User: What chemistry does a nanobody face on this type II toxin-antitoxin system PemK/MazF family toxin, where nonpolar side chains lie among polar and charged ones?

Target: MNEWEIWLAKVSFEDNPNVIKNRPVLILQNNTAIFISAKITSHAPRNDFPGEYKIIEWETAGLKKESTIRLSKLLPLQKQDFIHKLGKLQALDQFNVQRLLKQLYS

Starting nanobody: EVQLVESGGGLVQAGGSLRLSCAASGSIYVSLRMRWYRQAPGKQRELVASILLNFIKDYVDSVKGRFTISRDNAENTLYLQMNSLKPEDTAVYYCWDQDVSNPGLNYWGQGTQVTVSS

Modelled complex:
């Protein structure tokens, strides 16, 4: 599991932590035992939330639908949370994600 | 509970180098953003360098080209390599850490003294 890869993973819901669903996630950092990740959704970017990134090259990245990365709330996932690799975020989207992260957390 | 402990400070002549370390201890946590601050006597604490994840680094202009921030995620350790030190770099240096799970929570170290003599 490497940085910028997109994986299907088990994600708990903040509103109801007992609800676990399989969702695409973007791996942003490998901390050996913990992988800092961002959830990906097929919903459009939410206007009232910062850190919503609409993926440009989503099909090449291994996604089946237009998708949004949610960067405002990053997830500490463990190795056992990951199910299988979907693909990898492409260079243009990687650059844009880095710019948005810098703006969001500056 | 997370505790941050700085080390590597000391007395050095102008033009010299020091490497500061900040080790996190306590329960398992993962740092989203880590920073170095410094505070000279009679002055307010100022941001020196920041690292977000492993790749987004920023520096205050007065240290650009001389200081390098880095982190070792396997050891959960933050570093500041300080080269070409000047007397105006004399300060207590503090590490700062933001938890990935709770970005509103952040932690401060106790500080390490750096003294640069002319």
């Amino acid at each position: 599991m490497n940085e910028w890869e997109i994986w299907l993973a088990k994600v708990s819901f903040e509103d109801n932590p007992n609800v676990i669903k399989n969702r695409p996630v973007l791996i942003l950092q490998n901390n050996t035992a913990i992988f800092i990740s961002a959830k990906i959704t097929s919903h459009a970017p939410r206007n009232d939330f910062p850190g919503e990134y609409k993926i440009i090259e989503w099909e090449t990245a291994g996604l089946k639908k237009e998708s949004t990365i949610r960067l405002s709330k990053l997830l500490p996932l463990q190795k056992q949370d990951f199910i299988h690799k979907l693909g990898k975020l492409q260079a243009l989207d990687q650059f844009n994600v880095q710019r948005l992260l810098k703006q969001l957390y500056s | 509970e997370v505790q941050l402990v700085e080390s590597g400070g000391g007395l050095v002549q102008a033009g010299g180098s020091l490497r500061l370390s900040c080790a996190a201890s306590g329960s398992i946590y993962v740092s989203l953003r880590m920073r170095w601050y410094r505070q000279a006597p009679g002055k307010q604490r100022e941001l020196v360098a920041s690292i977000l994840l492993n790749f987004i680094k920023d520096y205050v202009d007065s240290v650009k080209g001389r200081f390098t921030i880095s982190r070792d995620n396997a050891e959960n350790t933050l570093y500041l390599q300080m080269n070409s030190l000047k007397p105006e770099d004399t300060a207590v240096y503090y590490c700062w850490d933001q938890d990935v799970s709770n970005p509103g929570l952040n932690y401060w170290g106790q500080g390490t003294q750096v003294t640069v003599s002319s």

Advisor: It must cover nonpolar surface without stranding polar groups away from water. Initially, binder CDR2 meets target W4, L28, Q29 and the helix spanning Q98 to Y105, CDR1 meets I34, I36 and Y105, and CDR3 meets I36 and P76. Numbering is sequential along each chain. All structures and outcomes here are computed; none is measured.

User: Does N54T/S101V/L105N leave predicted binding better or worse than the starting design's?

Advisor: Neither; it looks about equal. In CDR2, threonine keeps N54's hydrogen bond to target Q29, which uses the binder's backbone and so can survive a side-chain swap. In CDR3, position 101 still only grazes target P76, and 105 makes no lasting contact. The start remains the working design.

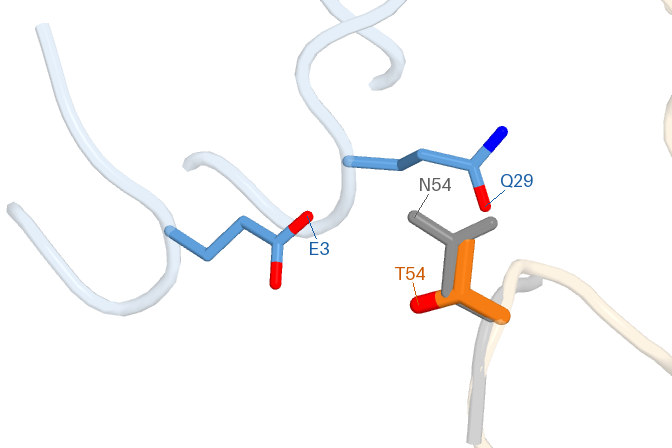
N54T beside target E3 and Q29, with the old side chain gray, the new one orange and target residues blue. Throughout, dashed lines are the polar contacts of just the one model drawn; the description keeps to bonds found in a majority of the models.

User: Is R33N/L52D/I56L a predicted upgrade or downgrade?

Advisor: A large downgrade, with no reliable placement on the target. Binder R33 in CDR1 hydrogen-bonds to target Y105's backbone, while L52 and I56 in CDR2 cover the helix around target L101. Burying aspartate's charge there is a plausible cause, though the mutations aren't separated.

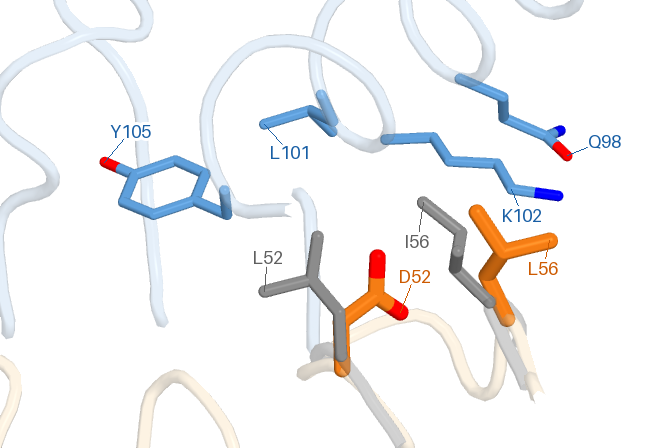
I56L and L52D laid onto the earlier pose, near target Q98, L101, K102 and Y105.

User: Is R35Y/N54L expected to bind the target less well?

Advisor: Yes, weaker binding is predicted, and the pose is uncertain. Binder R35 in CDR1 only brushes target Y105 and S106, while N54 lies against Q29. Leucine may suit that polar neighbourhood poorly, but the tyrosine could also be responsible.

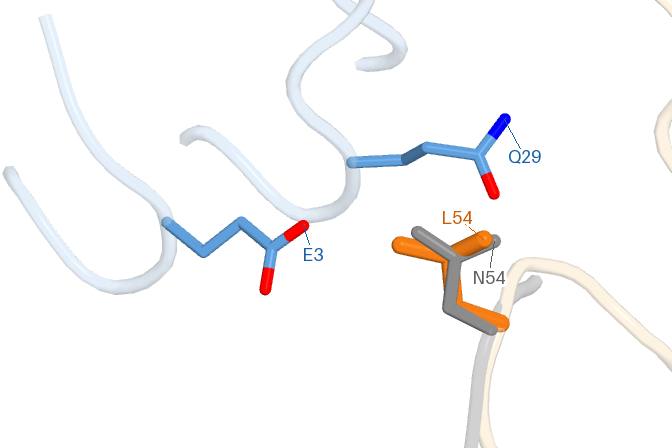
N54L beside target E3 and Q29.

User: How does S101I alter modelled recognition of the target?

Advisor: Recognition is essentially unchanged. The binder's serine skims target P76, and isoleucine finds no consistent partner, so extra nonpolar bulk here seems insufficient by itself.

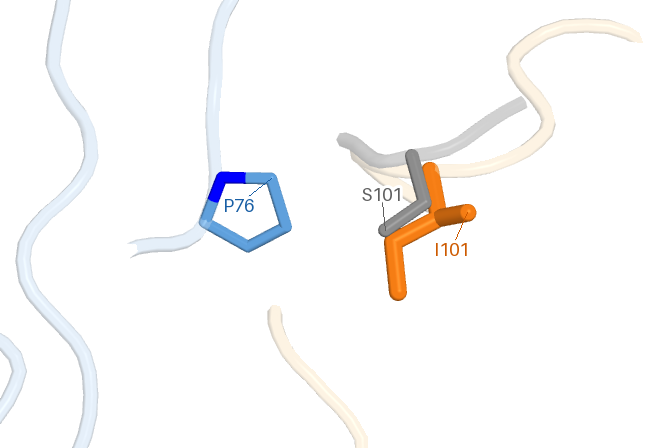
S101I near target P76.

User: Is N54D/I56Q predicted to be a poorer binder?

Advisor: Yes, far poorer, with no dependable pose. Aspartate at binder 54 could repel nearby target E3, while glutamine replaces the isoleucine covering target Q98, L101 and K102 with a polar group. Either could be costly.

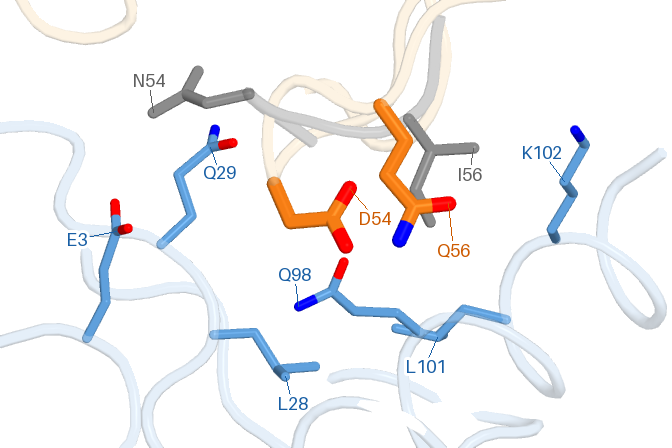
I56Q and N54D laid onto the earlier pose, near target E3, Q29, Q98, L101 and K102.

User: Characterise the predicted effect of R33V/V100L/S101V.

Advisor: Favourable: modelled binding improves, and this becomes the working design. Binder L100 keeps valine's contacts with target I36 and P76 and also reaches L74, while binder V101 settles against P76. V33 gives up arginine's hydrogen bond, retaining only slight contact with target Y105. Fuller nonpolar coverage may outweigh that loss, though no mutation can take sole credit.

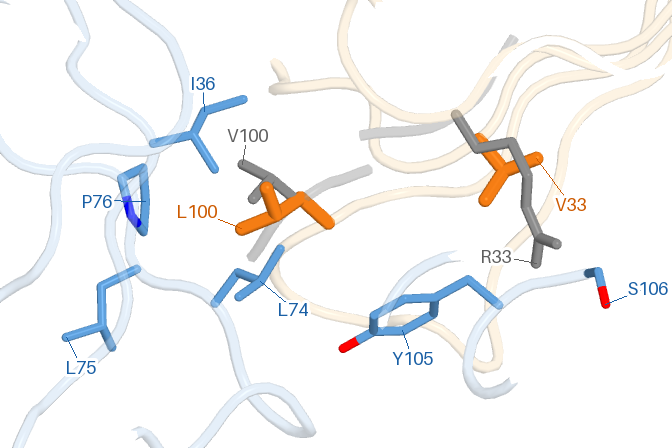
V100L and R33V with target I36, L74, P76 and Y105.

User: Does L52S/L53R/L100F leave predicted binding better or worse than the working design's?

Advisor: Far worse, with no trustworthy pose. Serine removes much of the side chain covering target L101 and Y105. Arginine brings charge to where binder L53 rests on target L28, Q29 and I36, and phenylalanine may crowd the patch around L74. Their shares are unresolved.

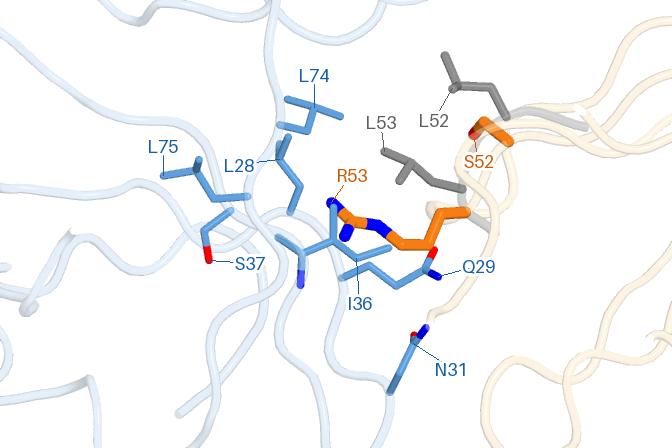
L53R and L52S laid onto the earlier pose, near target L28, Q29, I36 and L74.

User: Is L32M/L52E an upgrade or a downgrade in the predictions?

Advisor: A large downgrade, lacking a credible pose. Both binder leucines lean on target Y105, and L52 also meets L101. Methionine stays nonpolar, so glutamate's charge is the likelier culprit, by inference.

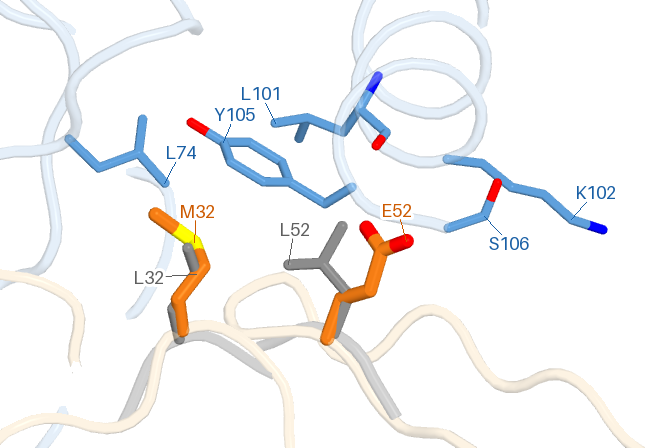
L52E and L32M laid onto the earlier pose, near target L101 and Y105.

User: Would one expect I28T/L100I/N106G to bind less well?

Advisor: Yes, weaker binding is expected. Binder 28 in CDR1 and 106 in CDR3 make no lasting contact before or after, and isoleucine at 100 meets target I36, L74 and P76 just as leucine does. The contacts don't explain the decline.

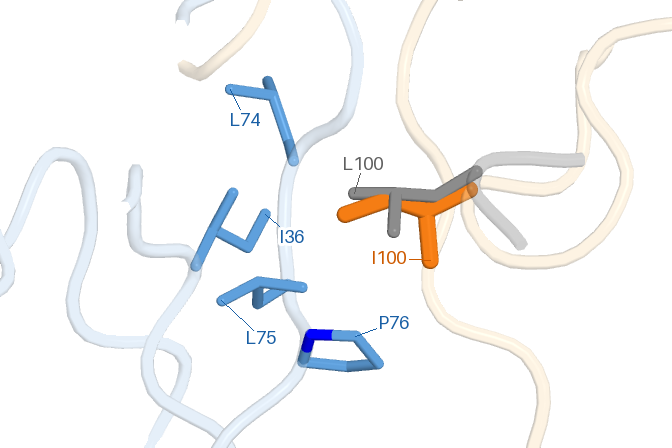
L100I with target I36, L74 and P76.

User: How does I56M alter predicted recognition?

Advisor: It stays about the same, so I56 remains. Methionine covers the same target Q98, L101 and K102, although binder L53 loses touch with target L28. A flexible nonpolar chain seems an adequate substitute.

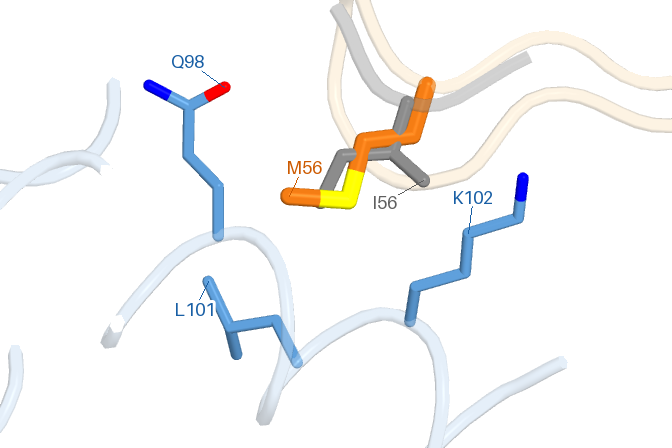
I56M with target Q98, L101 and K102.

User: Is R35N/L52N/L100Q a poorer binder in the modelling?

Advisor: Yes, far poorer, and its placement is unresolved. Binder R35 is peripheral, but L52 covers target L101 and Y105, and L100 covers I36, L74 and P76. Amides would shed water on these patches with few replacement hydrogen bonds, suggesting that even uncharged polar groups fit badly.

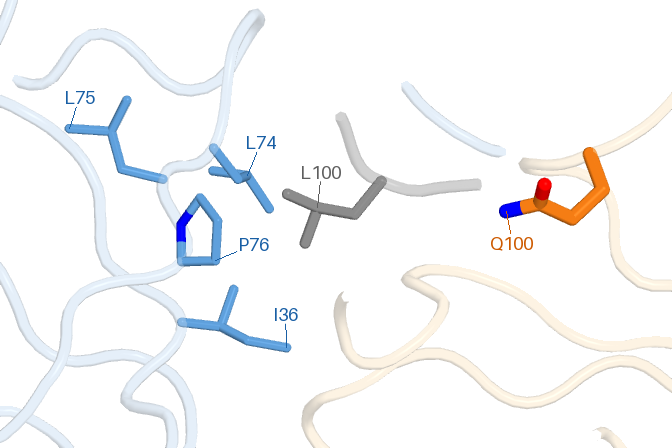
L100Q laid onto the earlier pose, near target I36, L74 and P76.

User: Characterise the computed effect of L52I/N54H.

Advisor: Favourable: predicted binding improves, making this the working design. Binder H54 keeps the backbone hydrogen bond to target Q29 and also lies against and hydrogen-bonds to E3. Binder I52 holds target Y105 but loses L101. Histidine donating to a carboxylate is an appealing explanation, although the mutations arrive together.

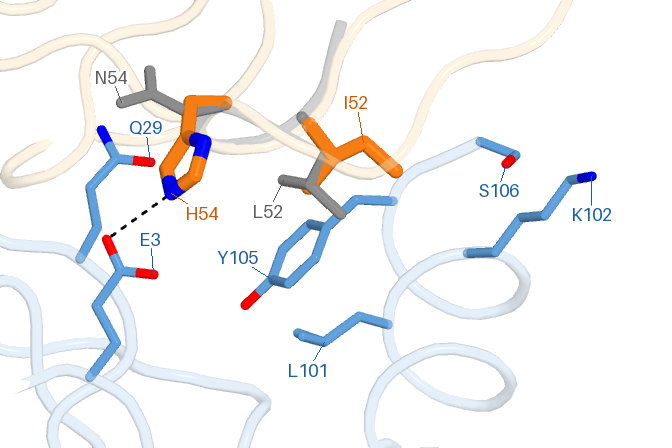
L52I and N54H with target E3, Q29, L101 and Y105.

User: Does I52L/F55L/K57R leave predicted binding better or worse?

Advisor: Worse. Leucine at binder 52 regains target L101, but leucine at 55 keeps only W4, losing phenylalanine's contact with Q98. Arginine at 57 loses lysine's faint contact with target K102. The aromatic ring may bridge W4 and Q98 better, but the other changes could contribute.

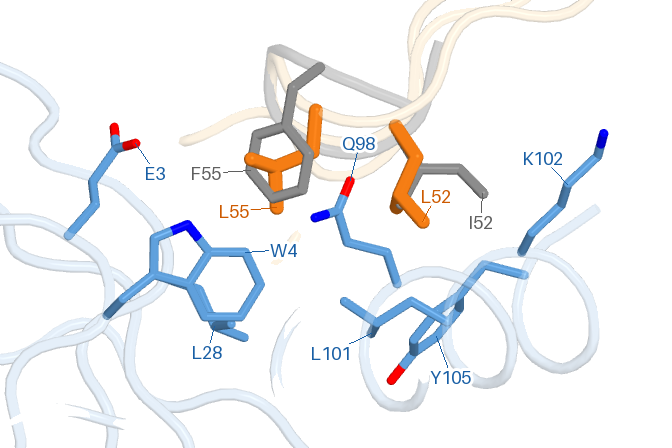
F55L and I52L with target W4, Q98, L101 and Y105.

User: Is Y29S a predicted upgrade or downgrade?

Advisor: Neither; a sideways move, and it isn't kept. Neither side chain at this CDR1 position engages the target consistently, which probably explains why the ring is dispensable.

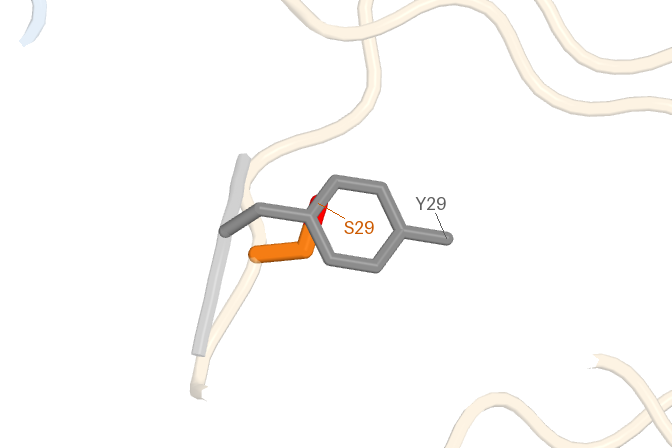
Y29S, with no target residue close enough to be drawn.

User: Is V33L/I56V/L100Y expected to bind less well than the working design?

Advisor: Yes, weaker binding is predicted. Binder 33 still only brushes target Y105, and the shorter V56 loses target L101. Y100 trades leucine's packing against target I36, L74 and P76 for a hydrogen bond to L74's backbone. Binder F55 picks up target L28 and L101, but the gains apparently don't repay the lost packing.

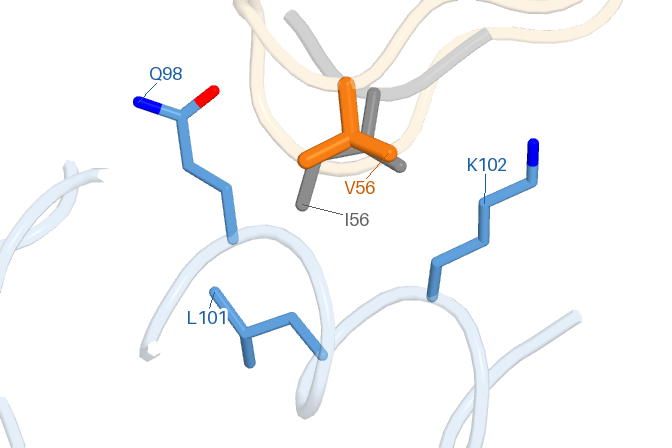
I56V with target Q98, L101 and K102.

User: How does I52E/I56E alter modelled recognition?

Advisor: It worsens sharply, leaving no convincing pose. The binder's isoleucines cover the target helix from Q98 to Y105. Although target K102 offers a positive charge, burying neighbouring carboxylates against L101 and Y105 probably costs more than a salt bridge could return.

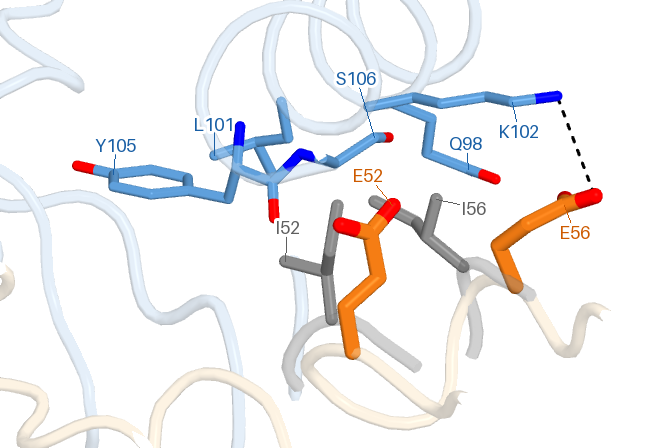
I52E and I56E laid onto the earlier pose, near target Q98, L101, K102 and Y105.

User: Is P103L predicted to be a poorer binder?

Advisor: No, a better one, and it becomes the working design. The CDR3 proline makes no lasting contact, whereas leucine lightly touches target S72 and Y105. This mutation alone earns the credit, but such faint contacts hardly explain it; freeing the backbone from proline's ring may help.

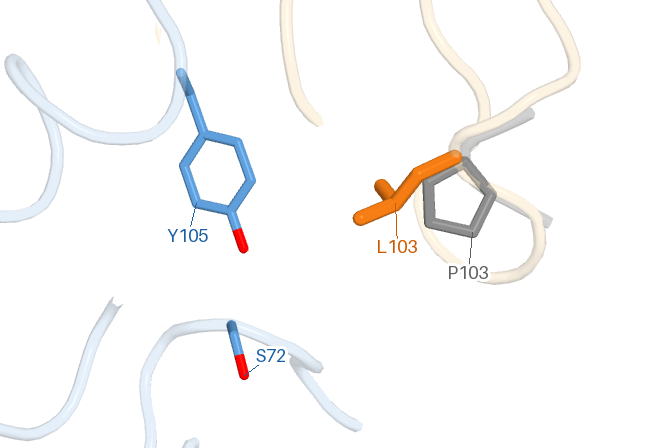
P103L near target S72 and Y105.

User: Characterise the predicted effect of V30F/L32M.

Advisor: Unfavourable: computed binding suffers. In CDR1, F30 keeps target I34 but exchanges I36 for P76, while M32 keeps Y105 and adds L74. Binder L53 also gains L74, but L100 loses P76. The larger side chains may displace existing packing more than they extend it.

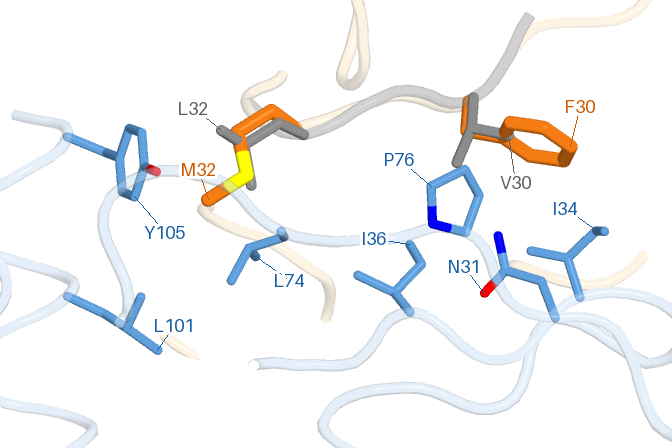
V30F and L32M with target I34, I36, L74, P76 and Y105.

User: Which design comes out best overall?

Advisor: The one carrying R33V/L52I/N54H/V100L/S101V/P103L. It is predicted to bind far better than the start, with moderate confidence in its interface.

Final nanobody: EVQLVESGGGLVQAGGSLRLSCAASGSIYVSLVMRWYRQAPGKQRELVASIILHFIKDYVDSVKGRFTISRDNAENTLYLQMNSLKPEDTAVYYCWDQDLVNLGLNYWGQGTQVTVSS

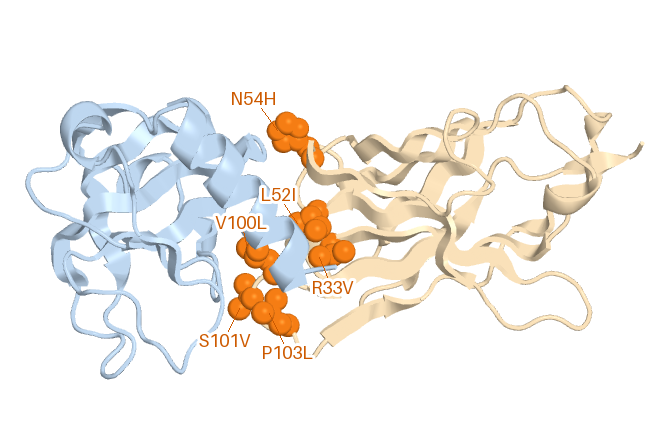
The final complex, with the target pale blue, the binder pale orange and side chains that differ from the start as orange spheres.

User: What does this target want from a binder?

Advisor: The predictions favour mostly nonpolar coverage with a few well-placed hydrogen bonds. Against the target helix, they favour isoleucine or leucine at binder 52 and isoleucine or methionine at 56, with binder L32 and V33 also meeting target Y105. Binder F55 spans target W4 and Q98.

Across target L28, I34, I36, L74 and P76, they favour aliphatic side chains: binder V30, L53, L100 and V101. Leucine is also preferred to proline at binder 103, on the fringe. For polar contacts, the favoured design has binder H54 bonding to target E3 and Q29, and framework N73 bonding to Q29.

The predictions argue against charged or polar residues at binder 52, 53, 56 and 100, aspartate or leucine at 54, and aromatic bulk at 30 or 100. Those cautions all come from combined mutations, so each is an inference about its position.